Interviewer: The starting design is an 88-residue minibinder against a DUF1963 domain-containing protein.

Target: MIADILGPFRDEALARGIPTGDVERWISIARPCATLTPSANGPVVARFGGPLMLPADAPDPWFPLVATIDCEALPPDATDLPLPPDGRLLLFAFPLADDPGVASAGEALHIPAGTTVEERENNPYFYGEVPDYDQVCRAFPQGELRLTTNVSLPHSGIKDIPEPPYSVPLPGHPRSEELVAVWWETRGKIASDGPLQIGGYGTDESGLDPVTSAAESAAEAERAGHRPAAEPPGTDDWVLIADWYPDIRGLEGTTVHWTIPRADLAARRFERTHVTTYWNP

Starting binder: MSQEEKDAALKELQDEMNPVKRVKWRLTFDMIMIVPKKPENEPAGGSPAQQAENAALQAEFEEDLAEYKELLAIYEELAAQYEAVANQ

The two are predicted to dock like this:
């Protein structure tokens, strides 16, 4: 059970005097996630890089391939996301050193099981004139990724507001900042890190939730005409598909976040994926 | 130079380098977003409107590339200064 795994977190939070009700409410929002690393002992469930394999009628991606996830190889309880049960989920991005504003810095594509594919050129457009593009892409990680199942708690305990004091605890969690601090100090006993995480809570080290930030960026992109408007317009529950830490020379401290409204994920509308980056130099 | 003076100089150089790097990488992203739209990735543009659109996209790319090169030269100079201080 997730609650049993969080014993060290619970014990430390209680030792700091955080009321039991607040601690248990925080534990109740813990989420399963899949941490993908080359060196874990678990099964191979994904890979960085490799050939770009697409159906003949698929449009060319705008961004380079980062990773391919074998959805069938992921245990159904490795995340709480409504992921497709099989097929391949392809993740595309270019890891910027800075937030691209309202434009998506990547895309995602699901190829159903049994679909005929062919090898496609990963750079179908003449990107060779774009400075550093080839150098960065050559530095992308390569190879098989193995599963570790982890528990995830939020890495951000504040919500920004436009009026003083300009930030407040998360709604319904008056001790959220303290609970996030306890998580940072205890998570090394509970969960492992890796370059790619599927589901769970993300972090970009800004102190804010990257999923919340991505939803705000997507709404701004809709207003600017860079993203089709949702129907109905609203405050859909956004989820993290994947969190990537590229660790590429010149881009140290960059994080990449594939996010999507939960309903769009459940409906396999991966064209609704919105990708953001953050750089903490 | 004292270690304290060295650390301050490195921080000052890093504070100058980071904004330049941010703009340089934003220009890279802008160029990535232009390339698929360029008419050479579409059937040949024979109309005057298509020719004007192609010229505008190429001019936009050339402007971004030129600004990128200016920022790269600034960044490389600062990086050389940073390395010289770090190695003292």
């Amino acid at each position: 059970m997730i609650a049993d795994i969080l014993g060290p977190f619970r014990d430390e939070a209680l030792a700091r005097g955080i009321p039991t009700g607040d601690v248990e409410r925080w534990i109740s929002i813990a989420r399963p996630c899949a941490t993908l690393t080359p060196s874990a002992n678990g099964p191979v469930v994904a890979r960085f890089g490799g050939p770009l394999m697409l159906p003949a009628d698929a449009p060319d991606p705008w961004f380079p391939l980062v990773a391919t996830i074998d959805c069938e190889a992921l245990p159904p309880d490795a995340t709480d996301l409504p992921l497709p049960p099989d097929g391949r989920l392809l993740l595309f991005a270019f890891p910027l050193a800075d937030d691209p504003g309202v434009a998506s810095a990547g895309e995602a594509l699901h190829i159903p099981a049994g679909t005929t594919v062919e090898e496609r050129e990963n750079n179908p457009y003449f990107y060779g004139e774009v400075p550093d593009y080839d150098q960065v892409c050559r530095a992308f990680p390569q190879g098989e990724l193995r599963l570790t199942t982890n528990v995830s708690l939020p890495h951000s305990g504040i919500k920004d507001i436009p009026e003083p004091p300009y930030s407040v605890p998360l709604p319904g969690h008056p001790r959220s900042e303290e609970l996030v601090a306890v998580w940072w100090e205890t998570r090394g006993k509970i969960a492992s890190d890796g370059p790619l995480q599927i589901g769970g809570y993300g972090t970009d080290e800004s102190g804010l939730d990257p999923v919340t930030s991505a939803a705000e960026s997507a709404a701004e992109a809709e207003r600017a005409g860079h993203r089709p408007a949702a129907e109905p317009p609203g405050t859909d529950d956004w989820v993290l598909i994947a969190d990537w830490y590229p660790d590429i020379r010149g881009l140290e401290g960059t994080t990449v976040h594939w996010t999507i409204p939960r309903a769009d994920l459940a409906a396999r509308r991966f064209e609704r994926t919105h990708v953001t980056t953050y750089w903490n130099p | 130079m004292s270690q304290e003076e060295k650390d301050a100089a490195l921080k000052e150089l890093q504070d100058e380098m980071n904004p330049v790097k941010r703009v340089k990488w934003r220009l890279t992203f802008d160029m990535i977003m232009i390339v698929p739209k360029k008419p050479e990735n579409e059937p040949a543009g024979g109309s005057p409107a298509q020719q004007a659109e192609n010229a505008a996209l190429q001019a936009e790319f050339e402007e971004d590339l030129a600004e990128y090169k200016e920022l790269l030269a600034i960044y490389e100079e600062l990086a050389a200064q940073y390395e010289a201080v770090a190695n003292q």

How does it sit?

Designer: Its first helix supplies most of the interface. Binder Trp25, Phe29 and Ile32 cover a largely nonpolar target surface that includes Phe63, Phe94 and Leu96. Binder Arg22 and Lys24 form salt bridges with target Asp98 and Asp132, respectively, while the second helix meets the target loop around Pro131. All structures and binding changes here are computed predictions, not observations.

Interviewer: Each step mutates the incumbent, the best binder so far. Does M33A with F61N give better affinity?

Designer: No, predicted affinity is far poorer. Binder Met33 lies against target Trp62 and Phe63, and binder Phe61 against target Glu129 and Val130. Both mutations remove hydrophobic surface, a plausible cost, but the variant cannot be placed reliably, so its contacts are unknown.

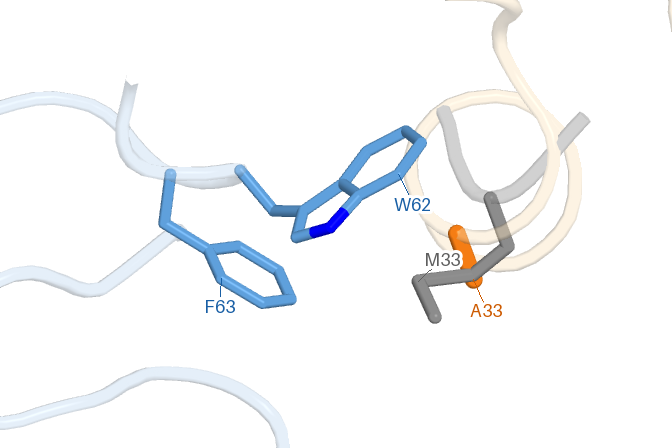
M33A beside target Trp62 and Phe63, with the old side chain gray, the new one orange and target residues blue. Here and below, any dashes link polar atoms that lie close in one sampled model; a bond that most other predictions lack is treated as absent in the text.

Interviewer: Does K24F with Y68I retain, exceed or fall short of the incumbent's binding?

Designer: It falls far short in the prediction. Binder Lys24 pairs with target Asp132, and binder Tyr68 hydrogen-bonds to the same carboxylate while touching target Pro131. Neither new side chain can make those bonds. That may leave the charge unsatisfied, though there is no trustworthy pose to confirm it.

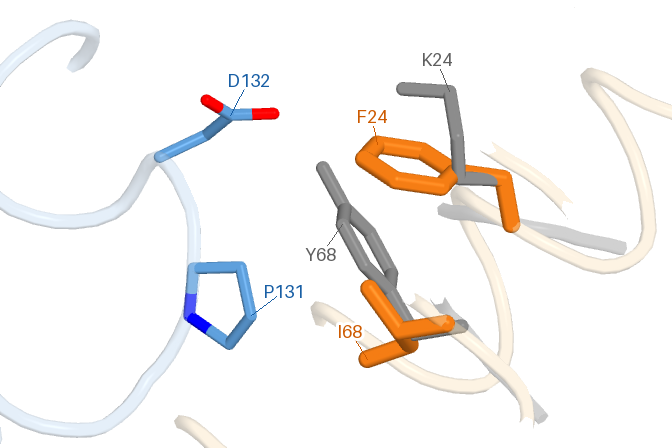
K24F and Y68I near target Pro131 and Asp132, with the variant laid onto the earlier pose.

Interviewer: Do P36R and P39I impair binding?

Designer: No, they improve predicted binding, and both carry forward in a new incumbent. Binder Pro36 touches target Trp62, Tyr125 and Tyr127; arginine there lies against Trp62 and Phe126. Binder position 39, previously without a steady partner, now reaches target Trp62 and Tyr125. Covering these rings may help, as may removing prolines from a helix, but neither mutation can take sole credit.

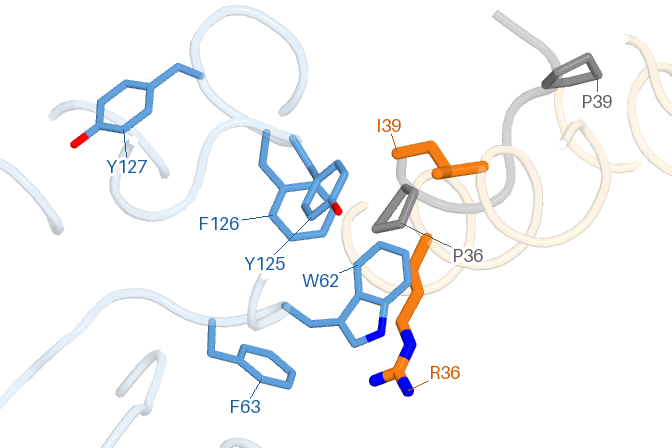
P36R and P39I with target Trp62, Tyr125, Phe126 and Tyr127.

Interviewer: Is affinity better with K21N and K24F?

Designer: No, it is predicted to be poorer. Binder Lys21 hydrogen-bonds to the target's Gly250 backbone and rests on its Trp279, whereas the shorter asparagine only grazes target Arg249 and Gly250. Binder Phe24 gives up the salt bridge to target Asp132 and finds no lasting contact. Binder Arg22 loses its salt bridge too.

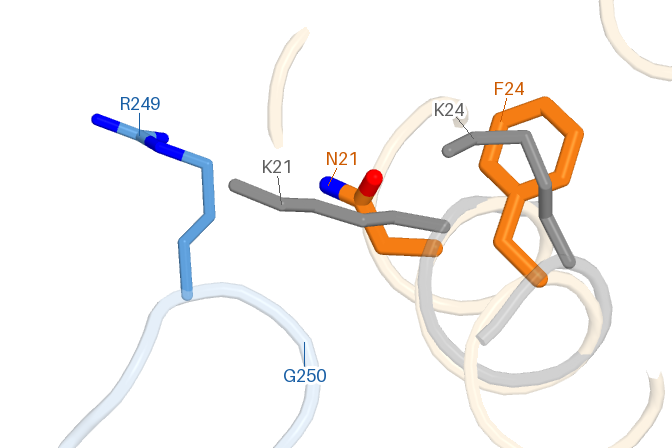
K21N and K24F with target Arg249 and Gly250, the old binder laid onto the new pose.

Interviewer: How does I32G with R36L compare with the incumbent?

Designer: Its modelled binding falls far short. Binder Ile32 nestles among target Phe94, Phe126, Val130 and Tyr133, and glycine leaves that space nearly empty. Binder Leu36 keeps the arginine's partners. I therefore suspect the glycine, which also tends to destabilize helices, although the pair does not isolate it.

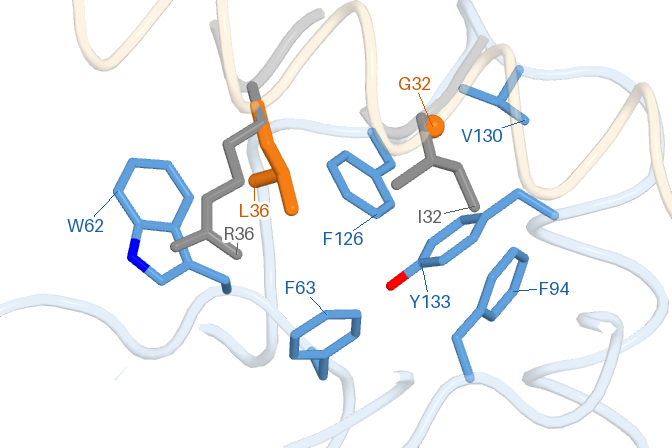
I32G and R36L among target Trp62, Phe94, Phe126, Val130 and Tyr133.

Interviewer: Does R22H with K24F impair binding?

Designer: Yes, computed binding is impaired. Binder His22 keeps target Trp279, adds Ala97 and hydrogen-bonds to the Gly250 backbone, while binder Phe24 merely brushes target Val136. The salt bridges from both positions disappear and the pose shifts. The new contacts apparently fail to compensate.

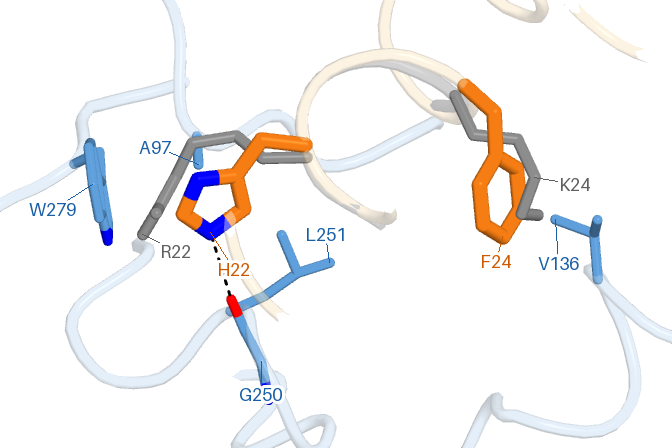
R22H and K24F with target Ala97, Val136, Gly250 and Trp279, the old binder laid onto the new pose.

Interviewer: Do I32Y and Y68L raise affinity?

Designer: No, expected affinity is far poorer. Binder Tyr32 leaves target Phe94, Val130 and Tyr133, reaching toward Phe63 and Tyr127 and bonding to the Trp62 backbone. Perhaps the ring cannot fit where isoleucine does. Binder Leu68 keeps target Pro131 but loses Asp132, so either mutation could contribute.

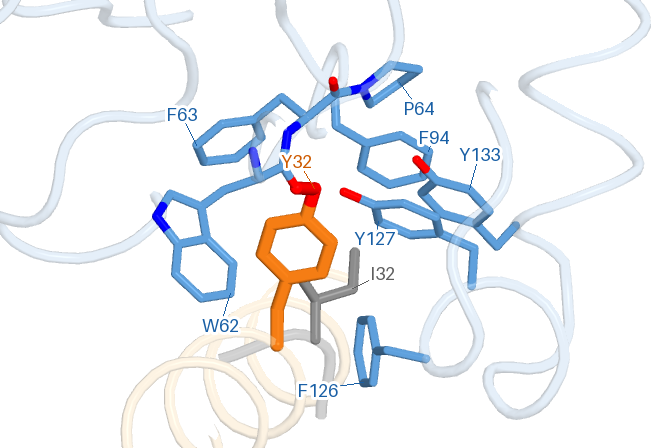
I32Y among target Trp62, Phe63, Phe94, Phe126, Tyr127 and Tyr133.

Interviewer: Does R22N with F29Q match, exceed or trail the incumbent?

Designer: It trails in predicted binding. Binder Phe29 fills a nonpolar patch formed by target Phe63, Ala97, Pro100, Ala103 and Ala105. Polar glutamine trades that for contact with target Leu96 and a hydrogen bond to its backbone, probably a poor exchange. Binder Asn22 meets target Pro281 in place of Asp98 and Trp279.

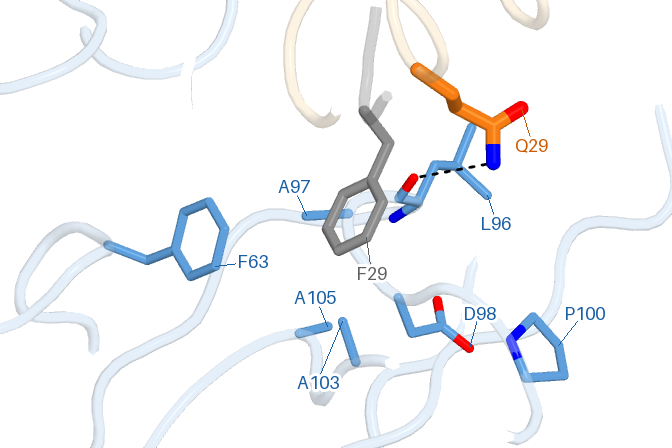
F29Q with target Phe63, Leu96, Pro100, Ala103 and Ala105.

Interviewer: Do R36G and Y68V weaken binding?

Designer: No, predicted binding is left about intact, and the incumbent stays. Binder Gly36 hardly reaches target Trp62 and Phe126, which arginine covers. Binder Val68 keeps target Pro131 without the hydrogen bond to Asp132. Binder Trp25 gains target Phe94 and Asp132, possibly offsetting those losses. Neither replaced side chain seems indispensable.

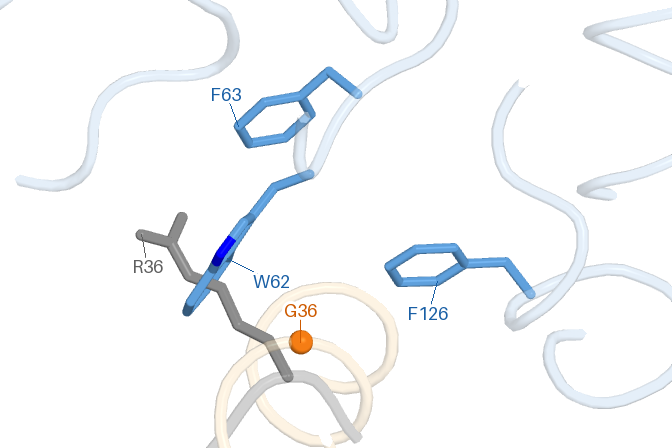
R36G beside target Trp62, Phe63 and Phe126.

Interviewer: Does R22M with Y68F give better affinity?

Designer: No, modelled affinity is poorer. Binder Met22 still touches target Trp279 but cannot form a salt bridge with Asp98, which binder Arg26 takes over. Binder Phe68 stays against target Pro131 and Asp132, minus the hydrogen bond. With so much preserved, the contacts only partly explain the decline.

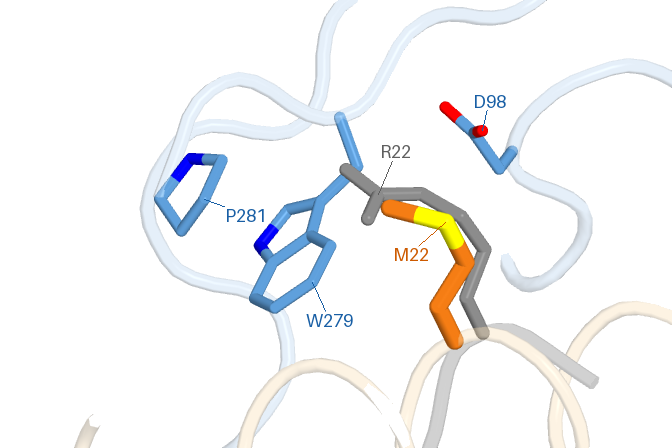
R22M with target Asp98, Trp279 and Pro281.

Interviewer: Where does V35I with R36Y stand against the incumbent?

Designer: Its computed binding falls short. Binder Ile35 keeps valine's contact with target Phe126 and adds Glu129. Binder Tyr36 keeps target Trp62 but loses Phe126. Since the glycine variant holds up, an awkward fit of the new side chains seems likelier than lost contact alone.

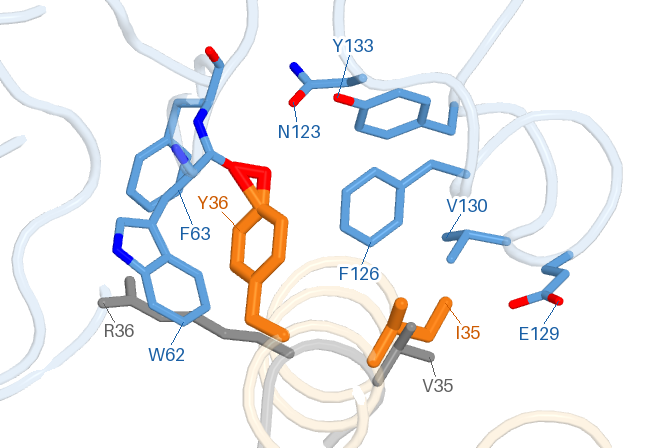
V35I and R36Y near target Trp62, Phe126 and Glu129.

Interviewer: Is binding impaired by W25V with F61M?

Designer: Yes, the prediction is weaker binding. Binder Trp25 spans target Leu96, Gly250, Leu251 and Trp279, whereas the small valine reaches only Leu96. Binder position 61 just skims the target before and after, so losing the broad indole ring is the likelier cause.

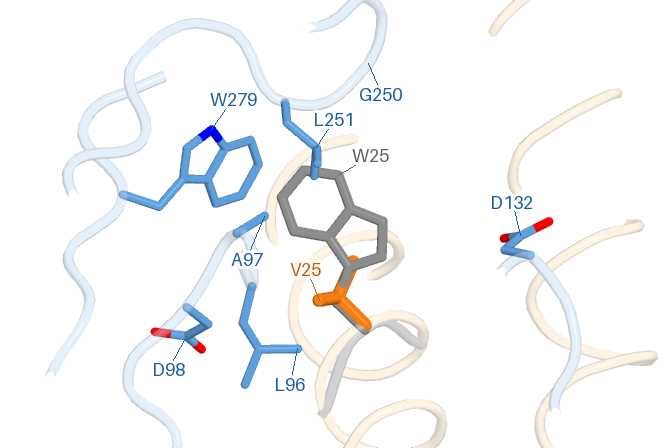
W25V with target Leu96, Gly250, Leu251 and Trp279.

Interviewer: Do F29L and F61H improve affinity?

Designer: No, predicted affinity drops. Binder Leu29 touches target Leu96 and Pro100 but misses Phe63 and the alanines that phenylalanine reaches, suggesting that size and shape matter alongside hydrophobicity. Binder His61 gains a hydrogen bond to the target's Glu129 backbone, while binder Lys24 loses its salt bridge.

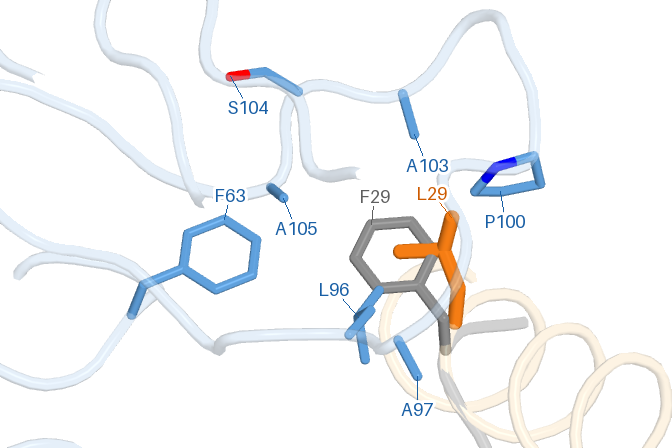
F29L among target Phe63, Leu96, Pro100, Ala103 and Ala105.

Interviewer: Does M31Q with E40V retain, exceed or fall short of the incumbent's binding?

Designer: It is predicted to fall far short. Binder Met31 lies across target Val130 and Pro131, and glutamine keeps only Val130. Binder position 40 touches target Trp62 either way, while binder Lys21 loses its bond to target Gly250. An amide may suit that nonpolar stretch of loop poorly, but the contacts do not fully explain so large a drop.

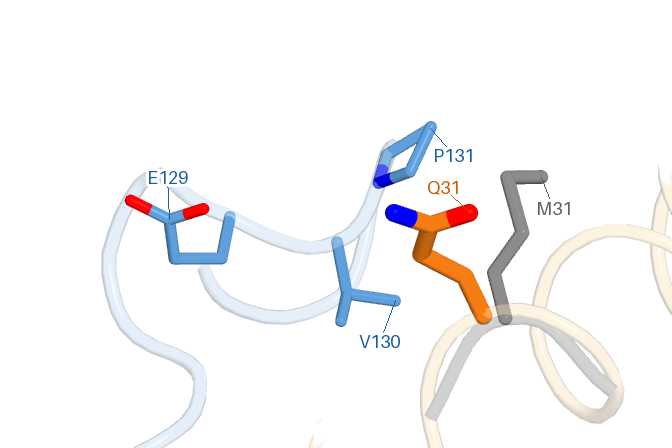
M31Q beside target Glu129, Val130 and Pro131.

Interviewer: Does P43R with Y68V impair binding?

Designer: No, it improves predicted binding, and both mutations are kept. Binder Pro43 has no steady target contact, whereas arginine reaches out to hydrogen-bond with target Tyr125. Binder Val68 again keeps target Pro131 and releases Asp132. Because Y68V with R36G is about neutral, Arg43 plausibly supplies the gain, though that comparison does not isolate it.

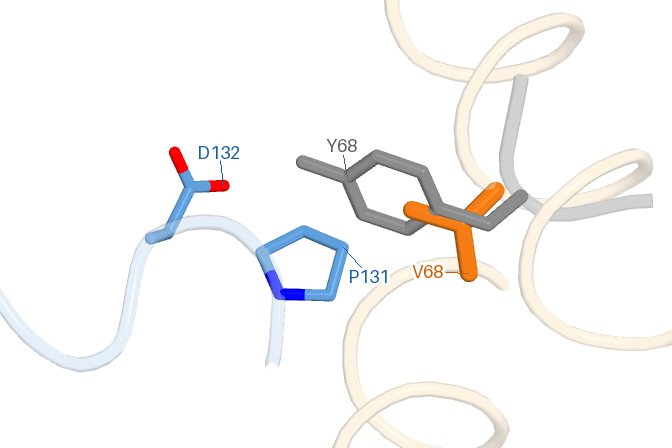
Y68V beside target Pro131 and Asp132.

Interviewer: Which design is best overall?

Designer: The one carrying P36R, P39I, P43R and Y68V. It has a confidently modelled interface and far better predicted binding than the start.

Final binder: MSQEEKDAALKELQDEMNPVKRVKWRLTFDMIMIVRKKIENERAGGSPAQQAENAALQAEFEEDLAEVKELLAIYEELAAQYEAVANQ

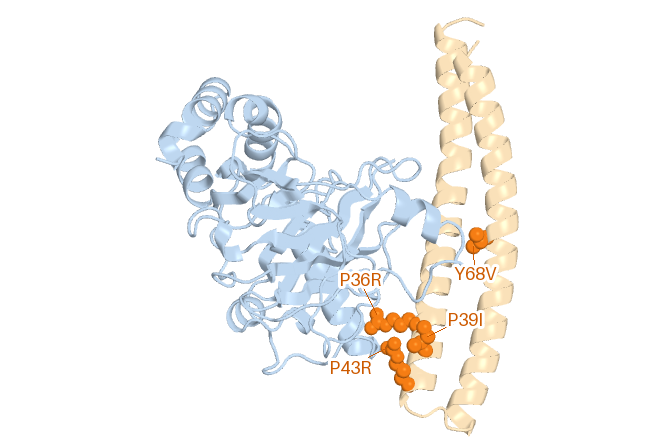
The final complex, target pale blue and binder pale orange, with the side chains changed by P36R, P39I, P43R and Y68V as orange spheres.

Interviewer: What does this target want from a binder?

Designer: The mutations come in pairs, so individual preferences are inferences. The predictions favor a hydrophobic center on the binder: large aromatics at 25 and 29, methionine at 31 and isoleucine at 32. They also favor extending the interface over target Trp62, Tyr125 and Phe126, with binder Arg36, Ile39 and Arg43 replacing prolines.

Toward the helix's other end, they favor long, positively charged binder side chains: Lys21 for the target's Gly250 backbone, Lys24 for its Asp132, and Arg22 and Arg26 near its Trp279 and Asp98. At binder position 68, valine against target Pro131 appears sufficient. The predictions argue against removing those positive charges, shrinking the central side chains or making them polar, and putting tyrosine at 32, even when a new hydrogen bond comes in return.